# Substitutions in a minibinder against human SETD9

The target is human SET domain-containing protein 9 (SETD9). The site is a largely helical surface with exposed aromatic and aliphatic side chains, and an 84-residue minibinder meets it with its first helix and its second and third strands.

Target sequence: MPGRLLRGLWQRWRRYKYRFVPWIALNLSHNPRTLRYVPEESKDKVISDEDVLGTLLKVFQALFLNDFNKQSEILSMLPESVKSKYQDLLAVEHQGVKLLENRHQQQSTFKPEEILYKTLGFSVAQATSSLISAGKGVFVTKGLVPKGAVVSMYPGTVYQKYEPIFFQSIGNPFIFRCLDGVLIDGNDKGISKVVYRSCNGRDRLGPLKMSDSTWLTSEIHNPLAVGQYVNNCSNDRAANVCYQEFDVPAVFPIELKQYLPNIAYSYDKQSPLRCVVLVALRDINQGEELFSNYYTIVS

Starting binder: SKVRVTIEGSDPEKVREIVDRAVEIAEELGGEVVIRIEITGDKLKVYIVVEGLSEEDAKRLAEEIRKIAEELGVKVEVKIKPEK

At the start, binder Val15, Arg16, Ile37, Ile39, Leu44 and Val46 gather around target Phe166 and Phe167. Binder Val19, Val23, Val33 and Ile35 cover a second patch, target Ile191, Val194 and Val195.

Nothing here is measured in a lab: every structure and outcome is a computed prediction. Each trial modifies the reference, meaning the best design so far, and is compared with it.

## Trial 1: D20L

Summary for D20L: predicted to be neutral. On helix 1, Asp20 only grazes target Ile191, while leucine rests against it. The pairing suits a nonpolar patch but brings no clear benefit, so the starting design remains the reference.

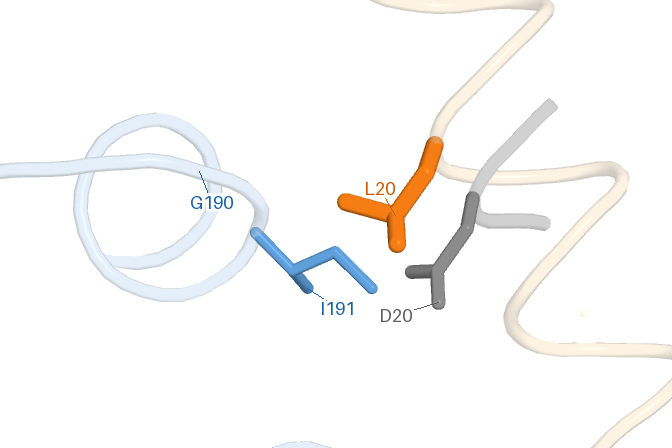
D20L beside target Gly190 and Ile191, with the old side chain gray, the new one orange and target residues blue. Here and below, any dashes link polar atoms that lie close in one sampled model; the discussion ignores those that don't recur across predictions.

## Trial 2: I39Y and T40E

With I39Y and T40E, this binder is predicted to grip the target better. On strand 2, Tyr39 keeps isoleucine's contact with target Phe166 and also reaches target Tyr18. Position 40 has no lasting contact either way, so the larger aromatic side chain is the likelier cause, though it is not tested alone. Both substitutions carry forward.

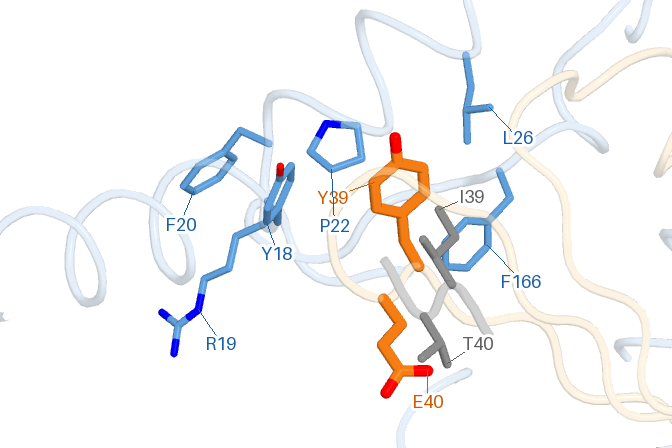
I39Y and T40E, with target residues including Tyr18, Phe20 and Phe166.

## Trial 3: P12L and Y47K

P12L and Y47K — predicted call: probably worse. Pro12 in helix 1 brushes target Phe167, whereas leucine meets target Leu26 and Phe166. Position 47 on strand 3 stays out of contact. Binder Arg16 and Arg36 lose hydrogen bonds to the target backbone, which may outweigh the gains. Neither substitution is kept.

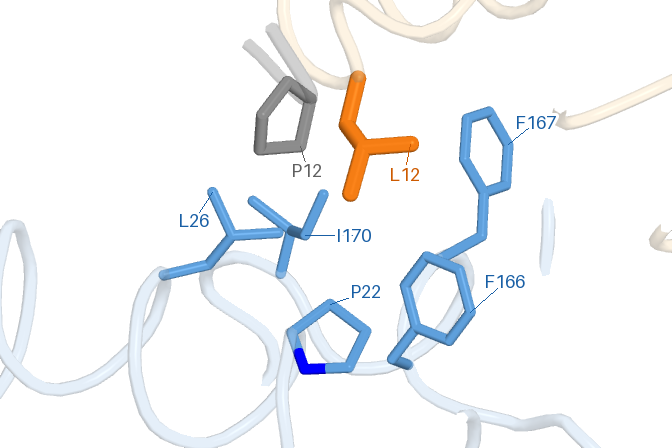
P12L near target Leu26, Phe166 and Phe167.

## Trial 4: V19I and K43R

Summary for V19I and K43R: a large predicted setback. Helix residue 19 touches target Phe167 and Ile191 before and after, and strand residue 43 makes no steady contact. Binder Arg16 loses its hydrogen bond to target Phe167, while binder Tyr39 gains one to target Phe20. These changes do not explain so large a drop. The reference stands.

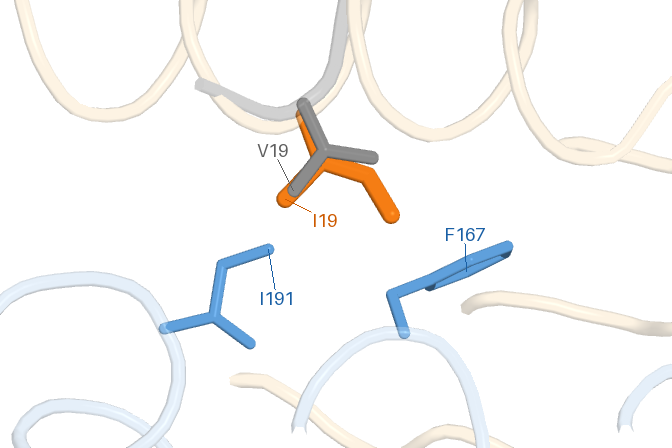
V19I beside target Phe167 and Ile191.

## Trial 5: E13L, V19I and L44W

With E13L, V19I and L44W, the modelled grip is about the same. On strand 3, Trp44 adds target Tyr18 to leucine's contacts with the two phenylalanines, but binder Tyr39 leaves target Phe166, possibly cancelling the gain. Helix residue 13 only skims the target either way, and Ile19 keeps valine's partners. Nothing carries forward.

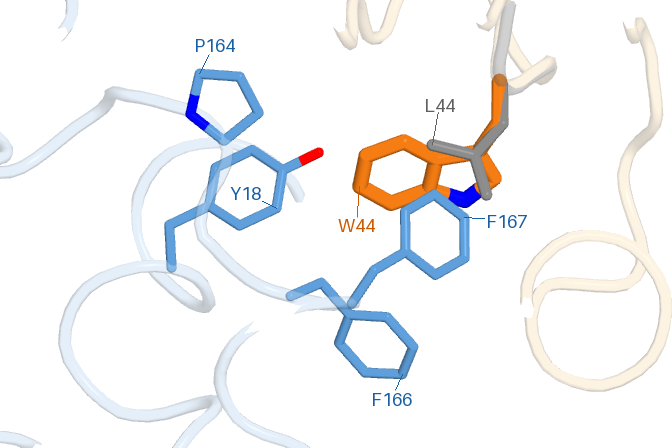
L44W with target Tyr18, Phe166 and Phe167, the old binder overlaid on the new pose.

## Trial 6: E40S

E40S — predicted call: no real difference. Neither side chain engages the target from this strand 2 position. Binder Arg16 again loses its bond to target Phe167 as other contacts form, so that loss need not be costly. The reference keeps Glu40.

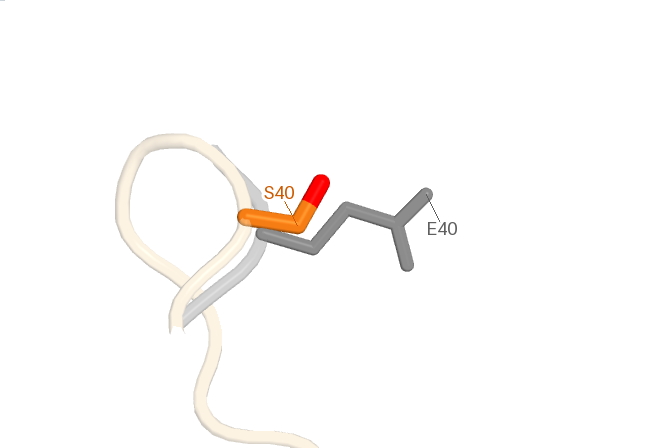
E40S, with the old binder overlaid on the new pose and no target residue close enough to draw.

## Trial 7: E13L, V15I, V23I, E38R and L44W

Summary for E13L, V15I, V23I, E38R and L44W: a predicted improvement. Along helix 1, Leu13 now reaches target Phe166, Ile15 stays on target Phe167, and Ile23 settles against target Ile191 and Val194, where valine only grazes the latter. Trp44 extends leucine's reach to target Tyr18 and Pro164, while strand residue 38 stays out of contact.

Fuller coverage of both hydrophobic patches is a plausible reason, but no substitution is isolated. All five enter the reference.

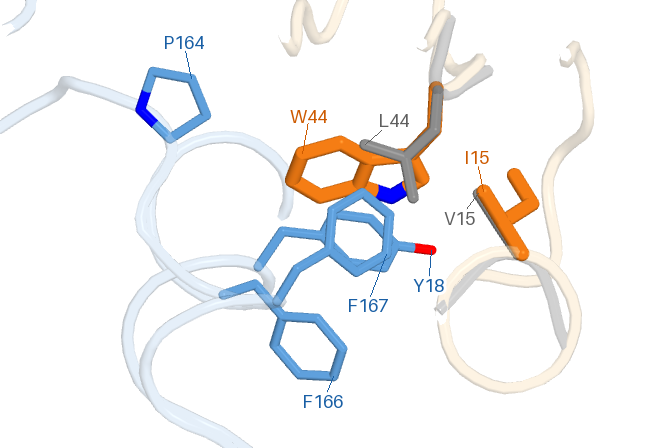
L44W and V15I with target Tyr18, Pro164, Phe166 and Phe167, the old binder overlaid on the new pose.

## Trial 8: S10W, I35V, I37W, Y39L and D42Y

With S10W, I35V, I37W, Y39L and D42Y, the binder is expected to hold the target less well. The pose shifts. On strand 2, Val35 keeps target Val194 but loses Ile191, Val195 and the backbone hydrogen bond to Ser198. Binder Trp37 touches more of the target yet loses the backbone bond to target Tyr265, and Leu39 lets go of target Tyr18.

Binder loop residues Trp10 and Tyr42 both find target Arg19, but Asp42's salt bridge to target Arg14 disappears. The new contacts seem not to make up for an unseated strand, and the set is dropped.

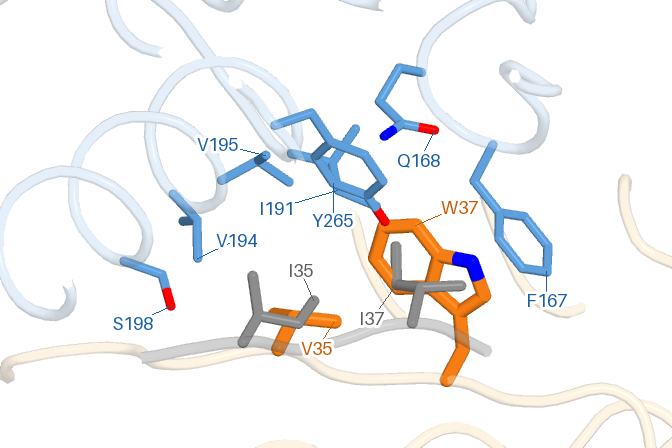
I37W and I35V among target Phe167, Ile191, Val194, Ser198 and Tyr265.

## Trial 9: P12W, L13I and R16F

P12W, L13I and R16F — predicted call: far worse. In helix 1, Phe16 still lies against target Phe167 and Ile170, but its ring cannot supply arginine's hydrogen bond to the target backbone. Trp12 trades target Tyr18 for Trp13 and Ile170, and binder Ile13 loses target Phe166. Binder Val19 and Trp44 also shed contacts, suggesting that the bulky rings disturb the wider fit. The reference is unchanged.

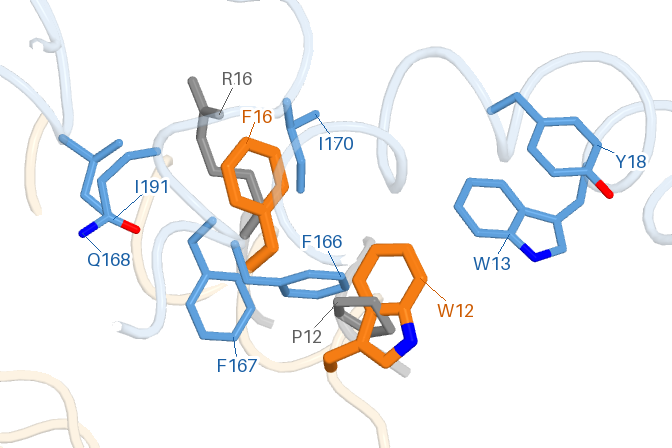
P12W and R16F near target Trp13, Phe166, Phe167 and Ile170.

## Trial 10: V19I, V34Y, R36W, E40S and K43R

Summary for V19I, V34Y, R36W, E40S and K43R: a computed improvement. On strand 2, Tyr34 lies against target Arg197 and Ser198, where valine hardly reaches Ser198. Trp36 makes no steady contact, but replacing arginine removes a positive charge near target Arg202. Either change could help.

Ile19 stays on target Ile191, and positions 40 and 43 remain out of contact. V19I and K43R are the pair from trial 4, so their effect apparently depends on context. All five carry forward.

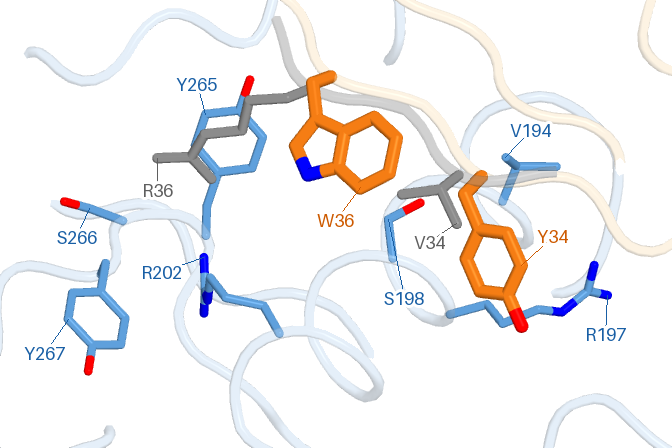
V34Y and R36W near target Arg197, Ser198, Arg202 and Tyr265.

## Trial 11: W36I

With W36I, the predicted grip is about the same. Neither residue holds a target contact, which suggests the tryptophan ring itself is dispensable. Trp36 stays in the reference.

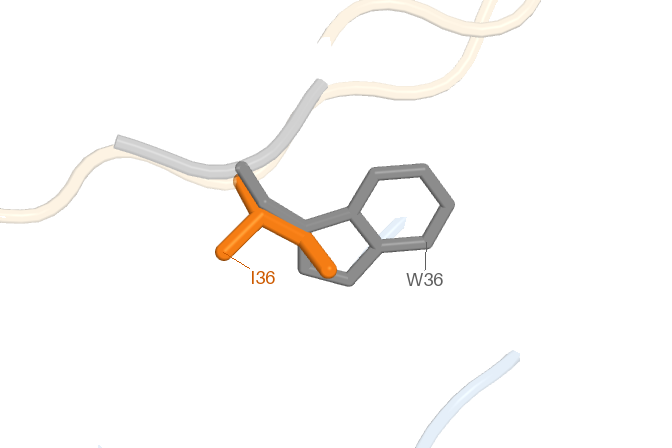
W36I, with no target residue close enough to draw.

## Trial 12: P12V and R16I

P12V and R16I — predicted call: far worse. Val12 keeps proline's contacts with both target phenylalanines. Ile16 still touches target Phe167 but loses target Ile170 and arginine's hydrogen bonds to the backbone of both. The pose shifts, and binder Tyr39 leaves target Tyr18. A missing polar anchor is a reasonable explanation, although Pro12 changes too, as in trial 9. Neither substitution is kept.

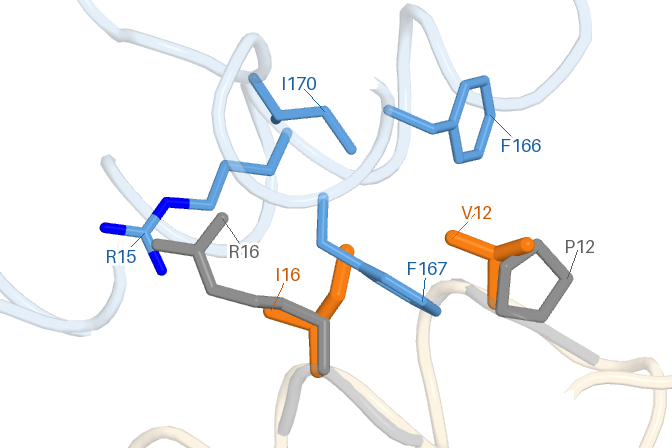
R16I and P12V with target Arg15, Phe166, Phe167 and Ile170, the old binder overlaid on the new pose.

## Trial 13: E17Y and W36E

Summary for E17Y and W36E: a neutral change in the prediction. Neither helix position 17 nor strand position 36 engages the target before or after, and Glu36 forms no steady salt bridge with target Arg202. The reference holds.

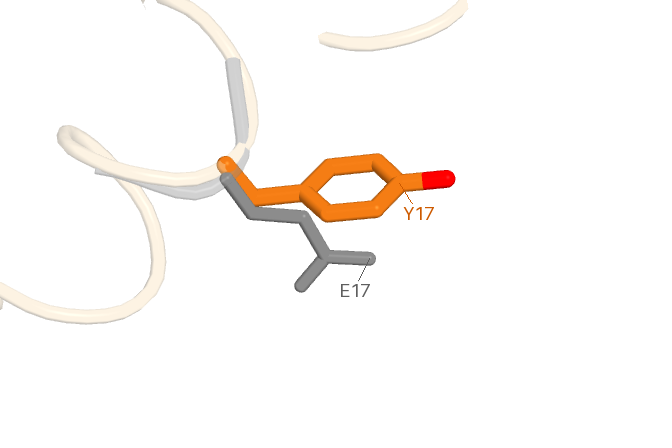
E17Y, with no target residue near enough to show.

## Trial 14: W36E, Y47K and V49T

With W36E, Y47K and V49T, the binder is expected to grip about as well as before. All three strand positions remain without steady target contact, and contacts elsewhere reshuffle with no clear net effect. None is adopted.

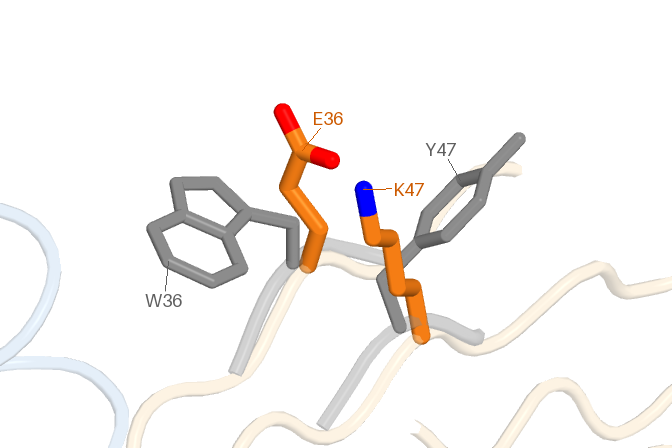
W36E and Y47K, with no target residue within drawing range.

## The final design

The best design comes from trial 10 and is predicted to be far better than the start, with a confidently modelled interface. It carries E13L, V15I, V19I, V23I, V34Y, R36W, E38R, I39Y, T40S, K43R and L44W.

Final binder: SKVRVTIEGSDPLKIREIIDRAIEIAEELGGEVYIWIRYSGDRWKVYIVVEGLSEEDAKRLAEEIRKIAEELGVKVEVKIKPEK

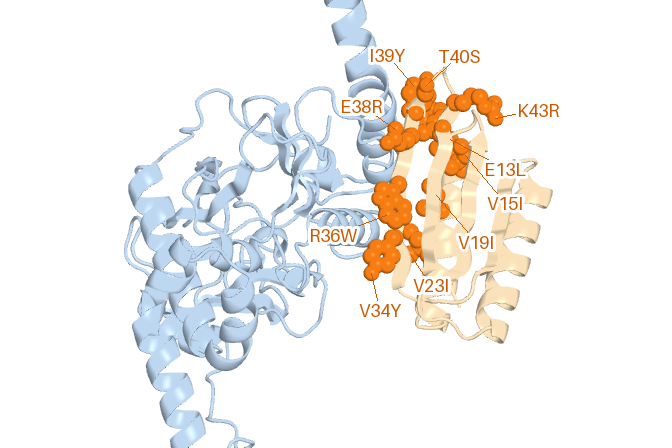
The final complex, with the target pale blue, the binder pale orange and side chains that differ from the start as orange spheres.

## What SETD9 wants from a binder

The predictions favor hydrophobic coverage of both patches. Binder Pro12, Ile15, Ile37 and Trp44 surround target Phe167, while binder Ile19, Ile23, Val33 and Ile35 cover target Ile191, Val194 and Val195. Aromatics appear to suit the edges, with binder Tyr39 and Trp44 at target Tyr18, and binder Tyr34 at target Arg197 and Ser198. The gains all come from grouped substitutions, so individual credit remains an inference.

They also favor keeping binder Arg16, which hydrogen-bonds to the target backbone, and the backbone bonds from strand 2 to target Arg197 and Ser198. Binder position 36 accepts aromatic, aliphatic or acidic residues, though a positive charge near target Arg202 may be unhelpful. The predicted things to avoid are replacing Pro12 and Arg16 together with hydrophobic residues, and combinations that trim positions 35 and 39 while enlarging 37.